# Designing a minibinder for a fungal CS domain

The target is a CS domain-containing protein from Dothideomycetidae.

Target sequence: MEQPTNTTDVKGLKQIVPEVTWAQRSSTTEPEKNHIYMTIVVPDVDKKNLKLDLQPQSLEFTGYSESKKATYHVKMDLFAEIDPAESKINHSTRWIELVMQKKDLNEEYWPRLLKDKQKVHYLKTNFDKWVDEDEQDAVPEDDDYMSRMGGMGAPFRV

Starting binder sequence: NPDGMTLEEIVAQFEIDDALWSDEPPELLDEYHYLLRKAKDPKAKALYQSNIARIKEAIRARQ

Backbone model:
């Protein structure tokens, strides 16, 4: 009798939920300033070994890390809609950085990143980008950071 | 009761105290900004404003 095979224990097949950090901004007049900063912390994931599915109200990331010999995976249902076509991405050896443009122009922050009000342990504040809603007008835009971002283009598989 | 706290005030106090020790205060701050904007009752507004001030102080003390 064959024993059941546990594929989750096979070398190189384990899954890890990446740490995700985020911060936000809001604007009623400038869509490119009405956005969410997000960083998905994944070491050594080659572009050919990742899939990022950015939809109007969800994000799903899957990527294989050569150094960790593991697949990183996370799916997030968002509080409200973003515009995937206007969102930007920068990929590096240590993380995937996103600037997701919020769909609706609004001076109000989202009350949370996720649609469901529940605490998830992988999600943290990006304190380097964090600004209180009441204080955001005093903080200049980080042009160097934005210059490193690339466009997502029309919706399509990545 | 000598402090006069409603159930809502007690729950809010617990959430803030929990955030000071285990949760992220910035996300809680965003939630209270949202609640303040939606509030119609002056007592609720005053409570949310007080909670916002407490959360901001906790953030300054930790950073």
């Amino acid at each position: 009798m064959e024993q059941p095979t546990n594929t989750t224990d096979v070398k190189g097949l384990k899954q890890i939920v990446p740490e995700v950090t985020w911060a936000q901004r809001s604007s009623t007049t400038e869509p490119e300033k009405n956005h969410i900063y997000m960083t998905i912390v994944v070491p050594d994931v080659d572009k050919k070994n990742l899939k990022l599915d950015l939809q109007p109200q969800s994000l799903e990331f899957t990527g294989y890390s050569e150094s960790k010999k593991a697949t990183y995976h996370v799916k997030m249902d968002l509080f409200a809609e973003i515009d995937p076509a206007e969102s930007k991405i920068n990929h590096s050896t240590r993380w995937i950085e996103l600037v997701m443009q919020k769909k609706d122009l609004n001076e109000e922050y989202w009350p949370r990143l996720l649609k469901d009000k529940q605490k998830v342990h992988y999600l943290k504040t990006n304190f380097d980008k964090w600004v209180d809603e009441d204080e955001q007008d005093a903080v200049p835009e980080d042009d160097d950071y934005m210059s490193r971002m690339g466009g997502m283009g029309a919706p399509f598989r990545v | 009761n000598p402090d006069g706290m409603t159930l809502e005030e007690i729950v809010a106090q617990f959430e803030i105290d929990d955030a000071l020790w285990s949760d992220e205060p910035p996300e809680l701050l965003d939630e209270y900004h949202y609640l303040l904007r939606k509030a119609k009752d002056p007592k609720a507004k005053a409570l949310y404003q007080s909670n916002i001030a407490r959360i901001k102080e906790a953030i300054r003390a930790r950073q």

Nothing here is measured in a laboratory: every structure, and every verdict on a substitution, comes from a computational prediction.

## Helix 2 and the loop leading into it

Let's begin with E to P at binder position 31, in helix 2. This variant's predicted binding is far weaker than that of the starting design, our baseline. The binder's E31 lies against the target's K117 and forms a salt bridge with it. With proline there, no reliable arrangement of the complex emerges, so we have no new contacts to inspect. Proline removes the negative charge and also lacks the backbone NH that a helix uses for hydrogen bonding; either could matter. We keep E31.

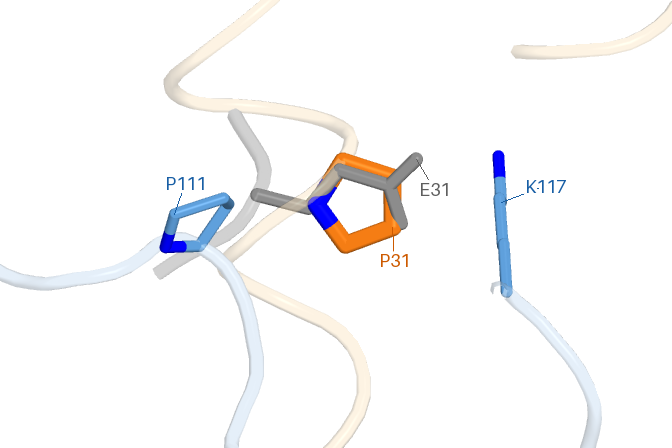
E to P at position 31, laid onto the earlier design's pose near target P111 and K117, with the old side chain gray, the new one orange and target residues blue. Dashes in these pictures mark polar contacts in a single prediction; some don't hold up in repeat predictions, and the text doesn't count them.

Now take S to D at position 22, in the binder's loop before helix 2. Predicted affinity roughly matches the baseline. Serine only grazes the target's K119, and aspartate does the same, forming no salt bridge despite its charge. Elsewhere, the binder's K56 trades target D134 for E135, and the binder's E27 loses touch with target R112. These shifts bring no net benefit, and the baseline stands.

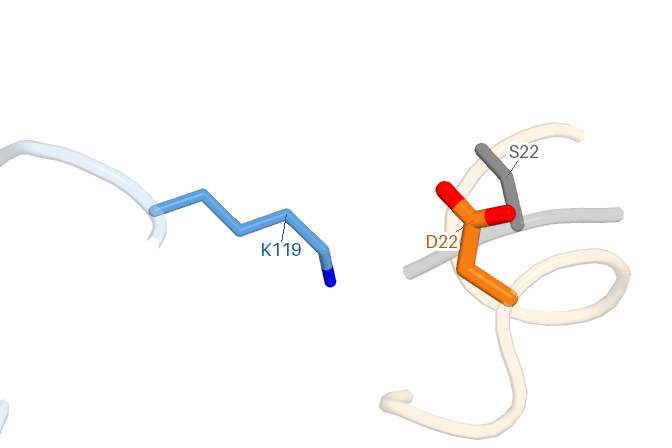
S to D at position 22, with the target's K119.

We return to helix 2 with H to K at position 33. Relative to the baseline, predicted binding improves. Histidine hydrogen-bonds to the target's D132 and rests against E133, whereas lysine forms salt bridges with D132 and D134. This target loop is strongly acidic, so a flexible side chain with a dependable positive charge plausibly suits it better than a mostly neutral histidine.

The neighbors adjust too. The binder's E31 gains a salt bridge with target R112, its D30 and Y34 reach target Y109 and F79 respectively, and its L29 lets go of target W130 and D132. We carry K33 into the baseline.

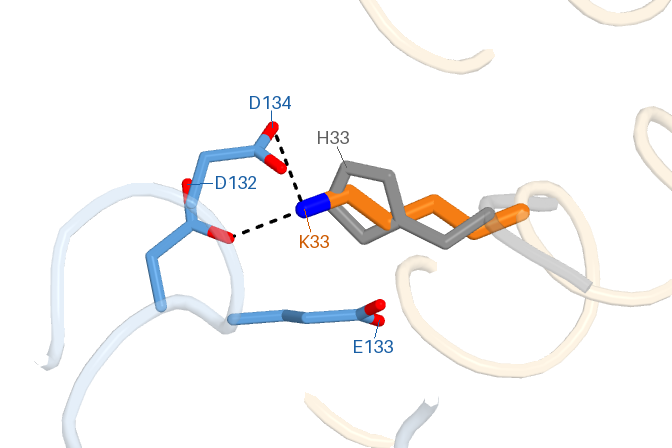
H to K at position 33, with the target's D132, E133 and D134.

Suppose the binder acquires E to M at position 27, also in helix 2. The complex is then predicted to be more stable. Glutamate lies against the target's R112, while methionine settles among target W22, L123 and K124. An aromatic ring, a leucine and the hydrocarbon stem of a lysine offer a largely nonpolar surface, which a pliable, uncharged side chain can probably cover more comfortably. Although the binder's D30 loses its contact with target Y109, this variant becomes the baseline.

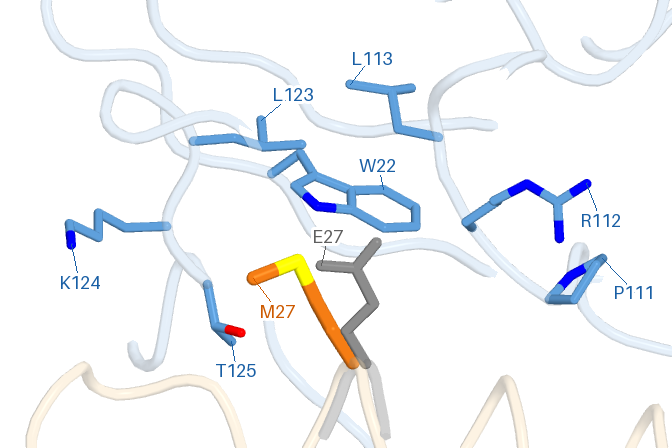
E to M at position 27, with target residues including W22, R112, L123 and K124.

Staying at that site, consider M to V at position 27. Binding is expected to decrease relative to the baseline. Valine gives up methionine's contacts with target W22, L123 and K124, and merely brushes P111 and T125. The binder's E31 also moves against target P111 and loses its salt bridge to R112. I infer that being hydrophobic is not enough here: the side chain needs reach, and valine is short. Methionine stays.

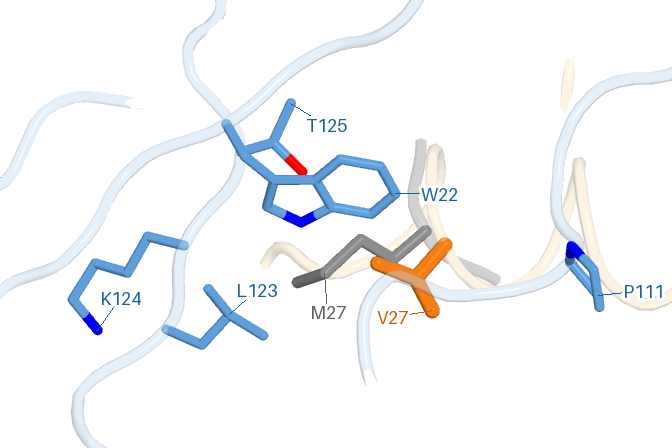
M to V at position 27, with the target's W22, P111, L123, K124 and T125.

## Helix 1 and the adjoining loop

What we model next is S to M at binder position 22, and it is predicted to enhance binding. In this baseline, serine has no persistent contact with the target, and methionine makes none either. The differences appear next door, around the target's K119: the backbone of binder L20 hydrogen-bonds to it, binder W21 leans against it, and binder D23 forms a salt bridge with it. Farther away, binder K56 loses its bridge to target D134. The substitution may act indirectly, by changing how the loop and the end of helix 1 sit. M22 joins the baseline.

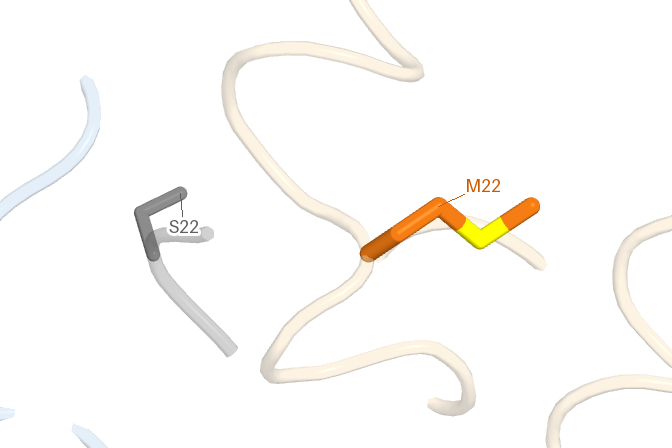
S to M at position 22, with the old binder laid onto the new pose and no target residue near enough to draw.

Here is a variant with two substitutions, D to K at position 18 in helix 1 and M to D at position 22. Its predicted binding is stronger than the baseline's. Neither position engages the target consistently, before or after. Binder L20 now also nestles against target K119, while binder E31 no longer lies snugly against target K117.

These contacts don't really explain the gain, and we cannot credit either substitution alone. Aspartate at 22 made little difference earlier, but in a different background. We do learn that the contacts around K119 can persist without methionine. Both K18 and D22 go forward.

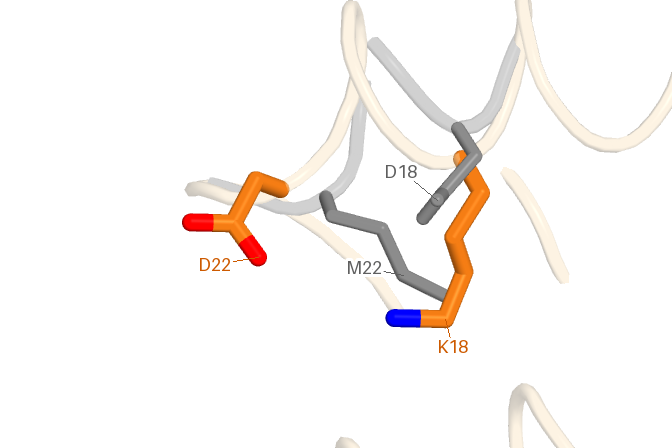
D to K at position 18 and M to D at position 22, with no target residue near enough to draw.

## The contact surface from helix 1 through helix 2

Take E to L at binder position 31. Predicted affinity falls far below the baseline. By now, E31 forms salt bridges with target R112 and K117, and its backbone hydrogen-bonds to the backbone of target P111. With leucine, the prediction finds no trustworthy placement for the binder. Leucine is comfortable in a helix, so proline's effect on the backbone cannot account for both results at this position. Both substitutions remove the negative charge facing a basic patch, which is the likelier common cause. We retain glutamate.

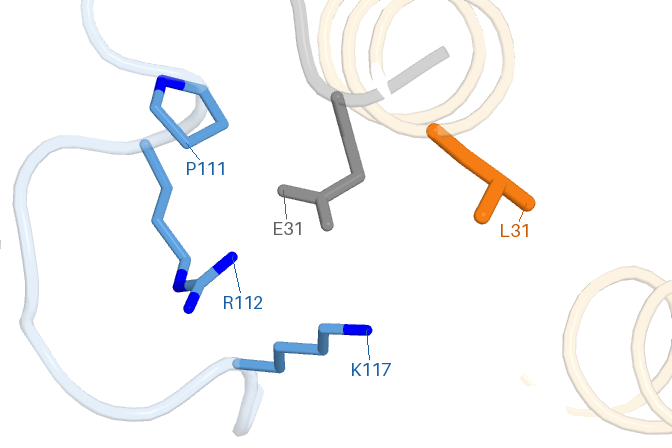
E to L at position 31, laid onto the earlier design's pose, with the target's P111, R112 and K117.

For P to N at position 26, near the start of helix 2, predicted binding is essentially unchanged. Proline sits against the target's T125, F127 and W130. Asparagine keeps T125 and W130 but loses F127, while the binder's L29 regains contact with W130. That new contact may offset the loss, so this site seems to allow some latitude. The baseline keeps proline.

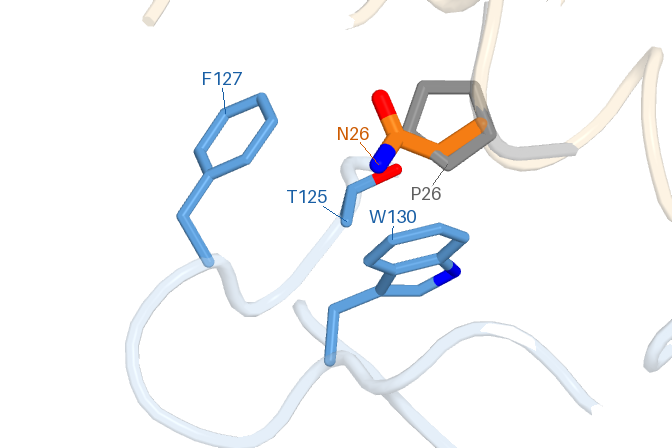
P to N at position 26, with the target's T125, F127 and W130.

Suppose we combine E to N at loop position 24 with R to K at position 37 in helix 2. The complex is predicted to be less stable. The binder's E24 lies along target K124 and hydrogen-bonds to both the side chain and the backbone of target T125; the shorter asparagine loses the backbone bond. The binder's R37 bridges to target E108 and E133; lysine still touches E108 but keeps only the bridge to E133.

Each replacement preserves part of the old role. Glutamate's length and arginine's broad charged group may both be useful, but this pair cannot tell us which loss matters. We adopt neither substitution.

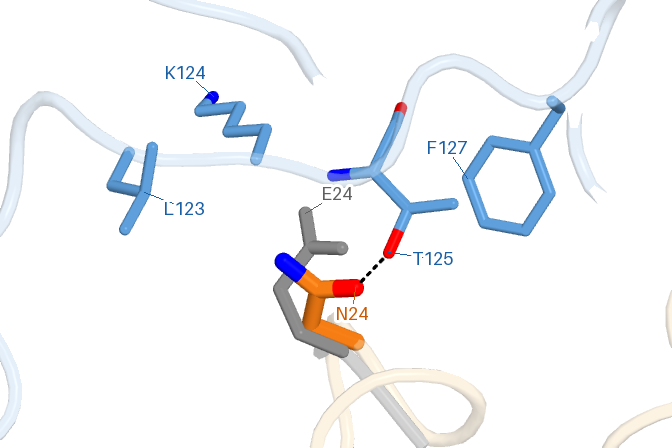
E to N at position 24, with the target's L123, K124, T125 and F127.

Now we model D to Y at loop position 23 together with D to I at position 30 in helix 2. The pair is predicted to impair binding severely. The binder's D23 forms a salt bridge with target K119, whereas tyrosine finds no lasting partner. The binder's D30 hydrogen-bonds to target Q24 and touches P111, though it sits near the like charge of E133.

Isoleucine removes that repulsion and contacts target W22, Y109 and P111, but cannot hydrogen-bond to Q24. Binder L29 gains target W130, while binder E31 loses its backbone bond to P111 and its bridge to R112. The added nonpolar contact apparently fails to repay the polar losses, though we cannot apportion the blame. Both aspartates stay.

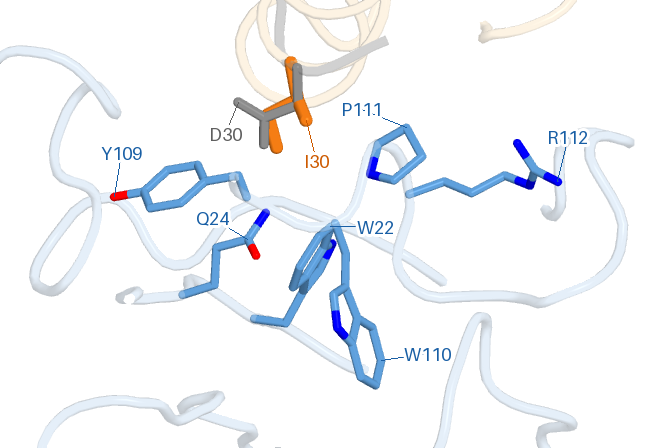
D to I at position 30, with target residues including W22, Q24, Y109 and P111.

Consider L to M at position 20, in helix 1. Binding is expected to stay level with the baseline. Leucine rests against target K119 and hydrogen-bonds to it through the binder's backbone. Methionine loses the snug contact but keeps the hydrogen bond, which suggests that backbone placement matters more here than the exact side chain. We stay with leucine.

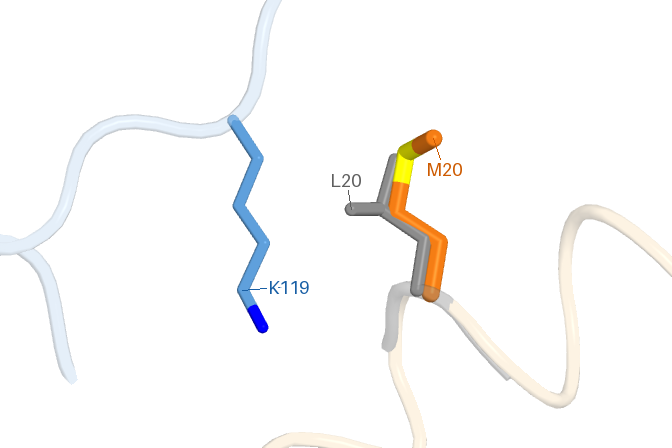
L to M at position 20, with the target's K119.

Another variant pairs M to L at position 27 with D to I at position 30. Its predicted binding is far weaker than the baseline's. Leucine keeps target W22 but loses methionine's contacts with L123 and K124. Isoleucine touches target Y109 and P111 and forfeits the hydrogen bond to Q24. Once more, binder L29 gains target W130 and binder E31 loses its backbone bond to target P111.

Both variants containing I30 fare badly, which makes it a suspect, but it is never tested alone. Leucine's reduced coverage could also contribute, as valine's seemed to. The baseline is unchanged.

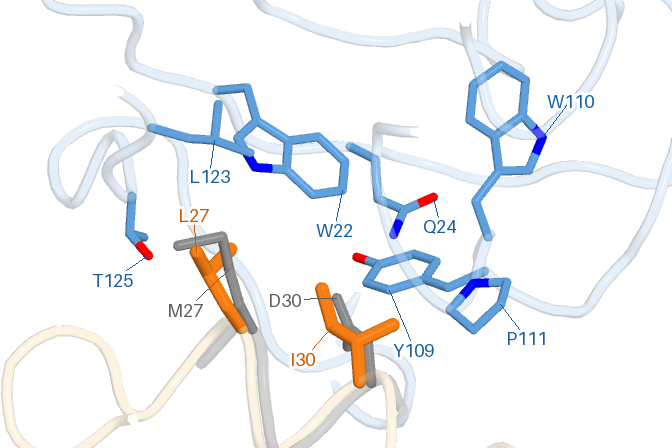
D to I at position 30 and M to L at position 27, with target residues including W22, Q24, Y109, P111 and L123.

## Helix 3

We turn to R to V at position 62, near the binder's C-terminus. Predicted affinity is about equal to the baseline's. Neither arginine nor valine maintains contact with the target, so there is presumably little for the change in size and charge to disturb. We keep arginine.

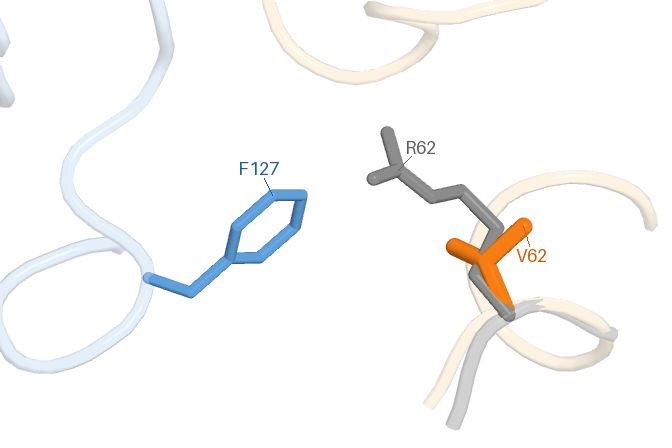
R to V at position 62, with the target's F127.

With K to P at position 56 and R to M at position 62, both in helix 3, predicted binding deteriorates sharply. In the baseline, binder K56 forms a salt bridge with target D132, while R62 has no regular partner. The variant yields no dependable model of the complex. Proline is my stronger suspect, since it removes that bridge and may distort the helix, while position 62 tolerates valine. Still, neither substitution is isolated, and we leave both behind.

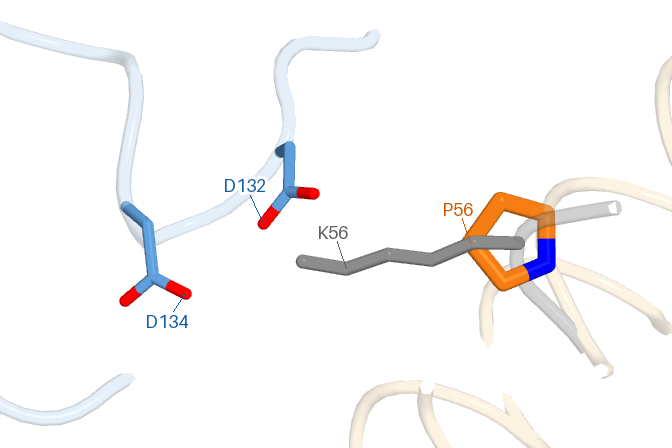
K to P at position 56, laid onto the earlier design's pose, with the target's D132 and D134.

If the binder acquires R to N at position 62, the complex is predicted to be about as stable as before. Asparagine, like arginine, stays largely clear of the target, consistent with a peripheral position. The binder's distant E31 loses its salt bridge to target K117 at no apparent cost, so that particular bridge may be dispensable by itself. The baseline stands.

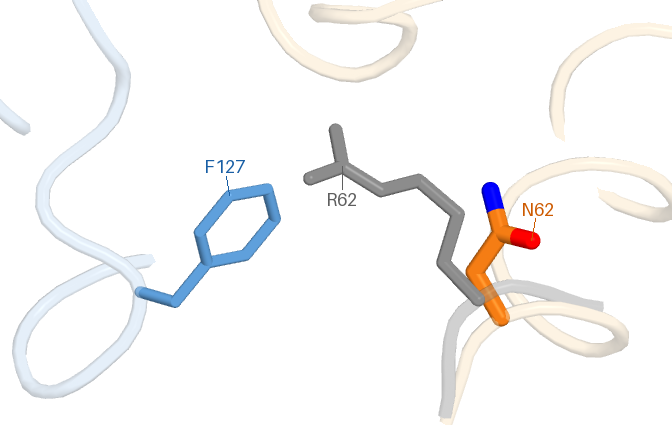
R to N at position 62, with the target's F127.

## The interface as a whole

The best design overall carries D to K at position 18, S to D at position 22, E to M at position 27 and H to K at position 33. It is predicted to bind far better than the starting design, with a confidently modeled interface.

Final binder sequence: NPDGMTLEEIVAQFEIDKALWDDEPPMLLDEYKYLLRKAKDPKAKALYQSNIARIKEAIRARQ

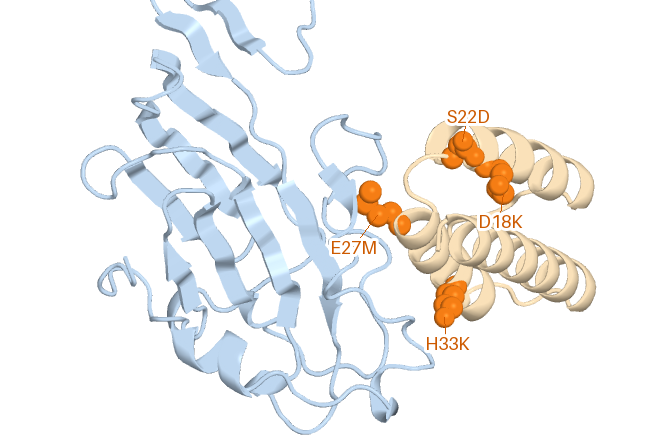
The whole final complex, with the target pale blue, the binder pale orange and the side chains that differ from the start as orange spheres.

So what does this target want? The predictions favor a binder whose helix 2 matches the target's charges patch by patch. That means glutamate at binder position 31 facing target R112 and K117, and lysine at 33 facing target D132 and D134. Binder R37 and K56 add positive charge toward target E108, E133 and D132, although the evidence for each comes from paired substitutions.

They also favor a long, flexible, nonpolar side chain at binder position 27, where methionine spans target W22, L123 and K124. Binder P26, Y34 and I59 supply further nonpolar contact, with some freedom at 26. Around these, the favored design keeps a polar network: binder D23 and the backbone at 20 hold target K119, binder E24 holds target T125, and binder D30 holds target Q24.

The predictions argue against removing the charge at 31, shortening the side chain at 27, or placing proline at 31 or, probably, 56. More tentatively, they discourage trading the polar contacts at 23 and 30 for hydrophobic bulk. Position 62 appears permissive, while position 22, and possibly 18, shows that residues with little direct contact can still influence predicted binding.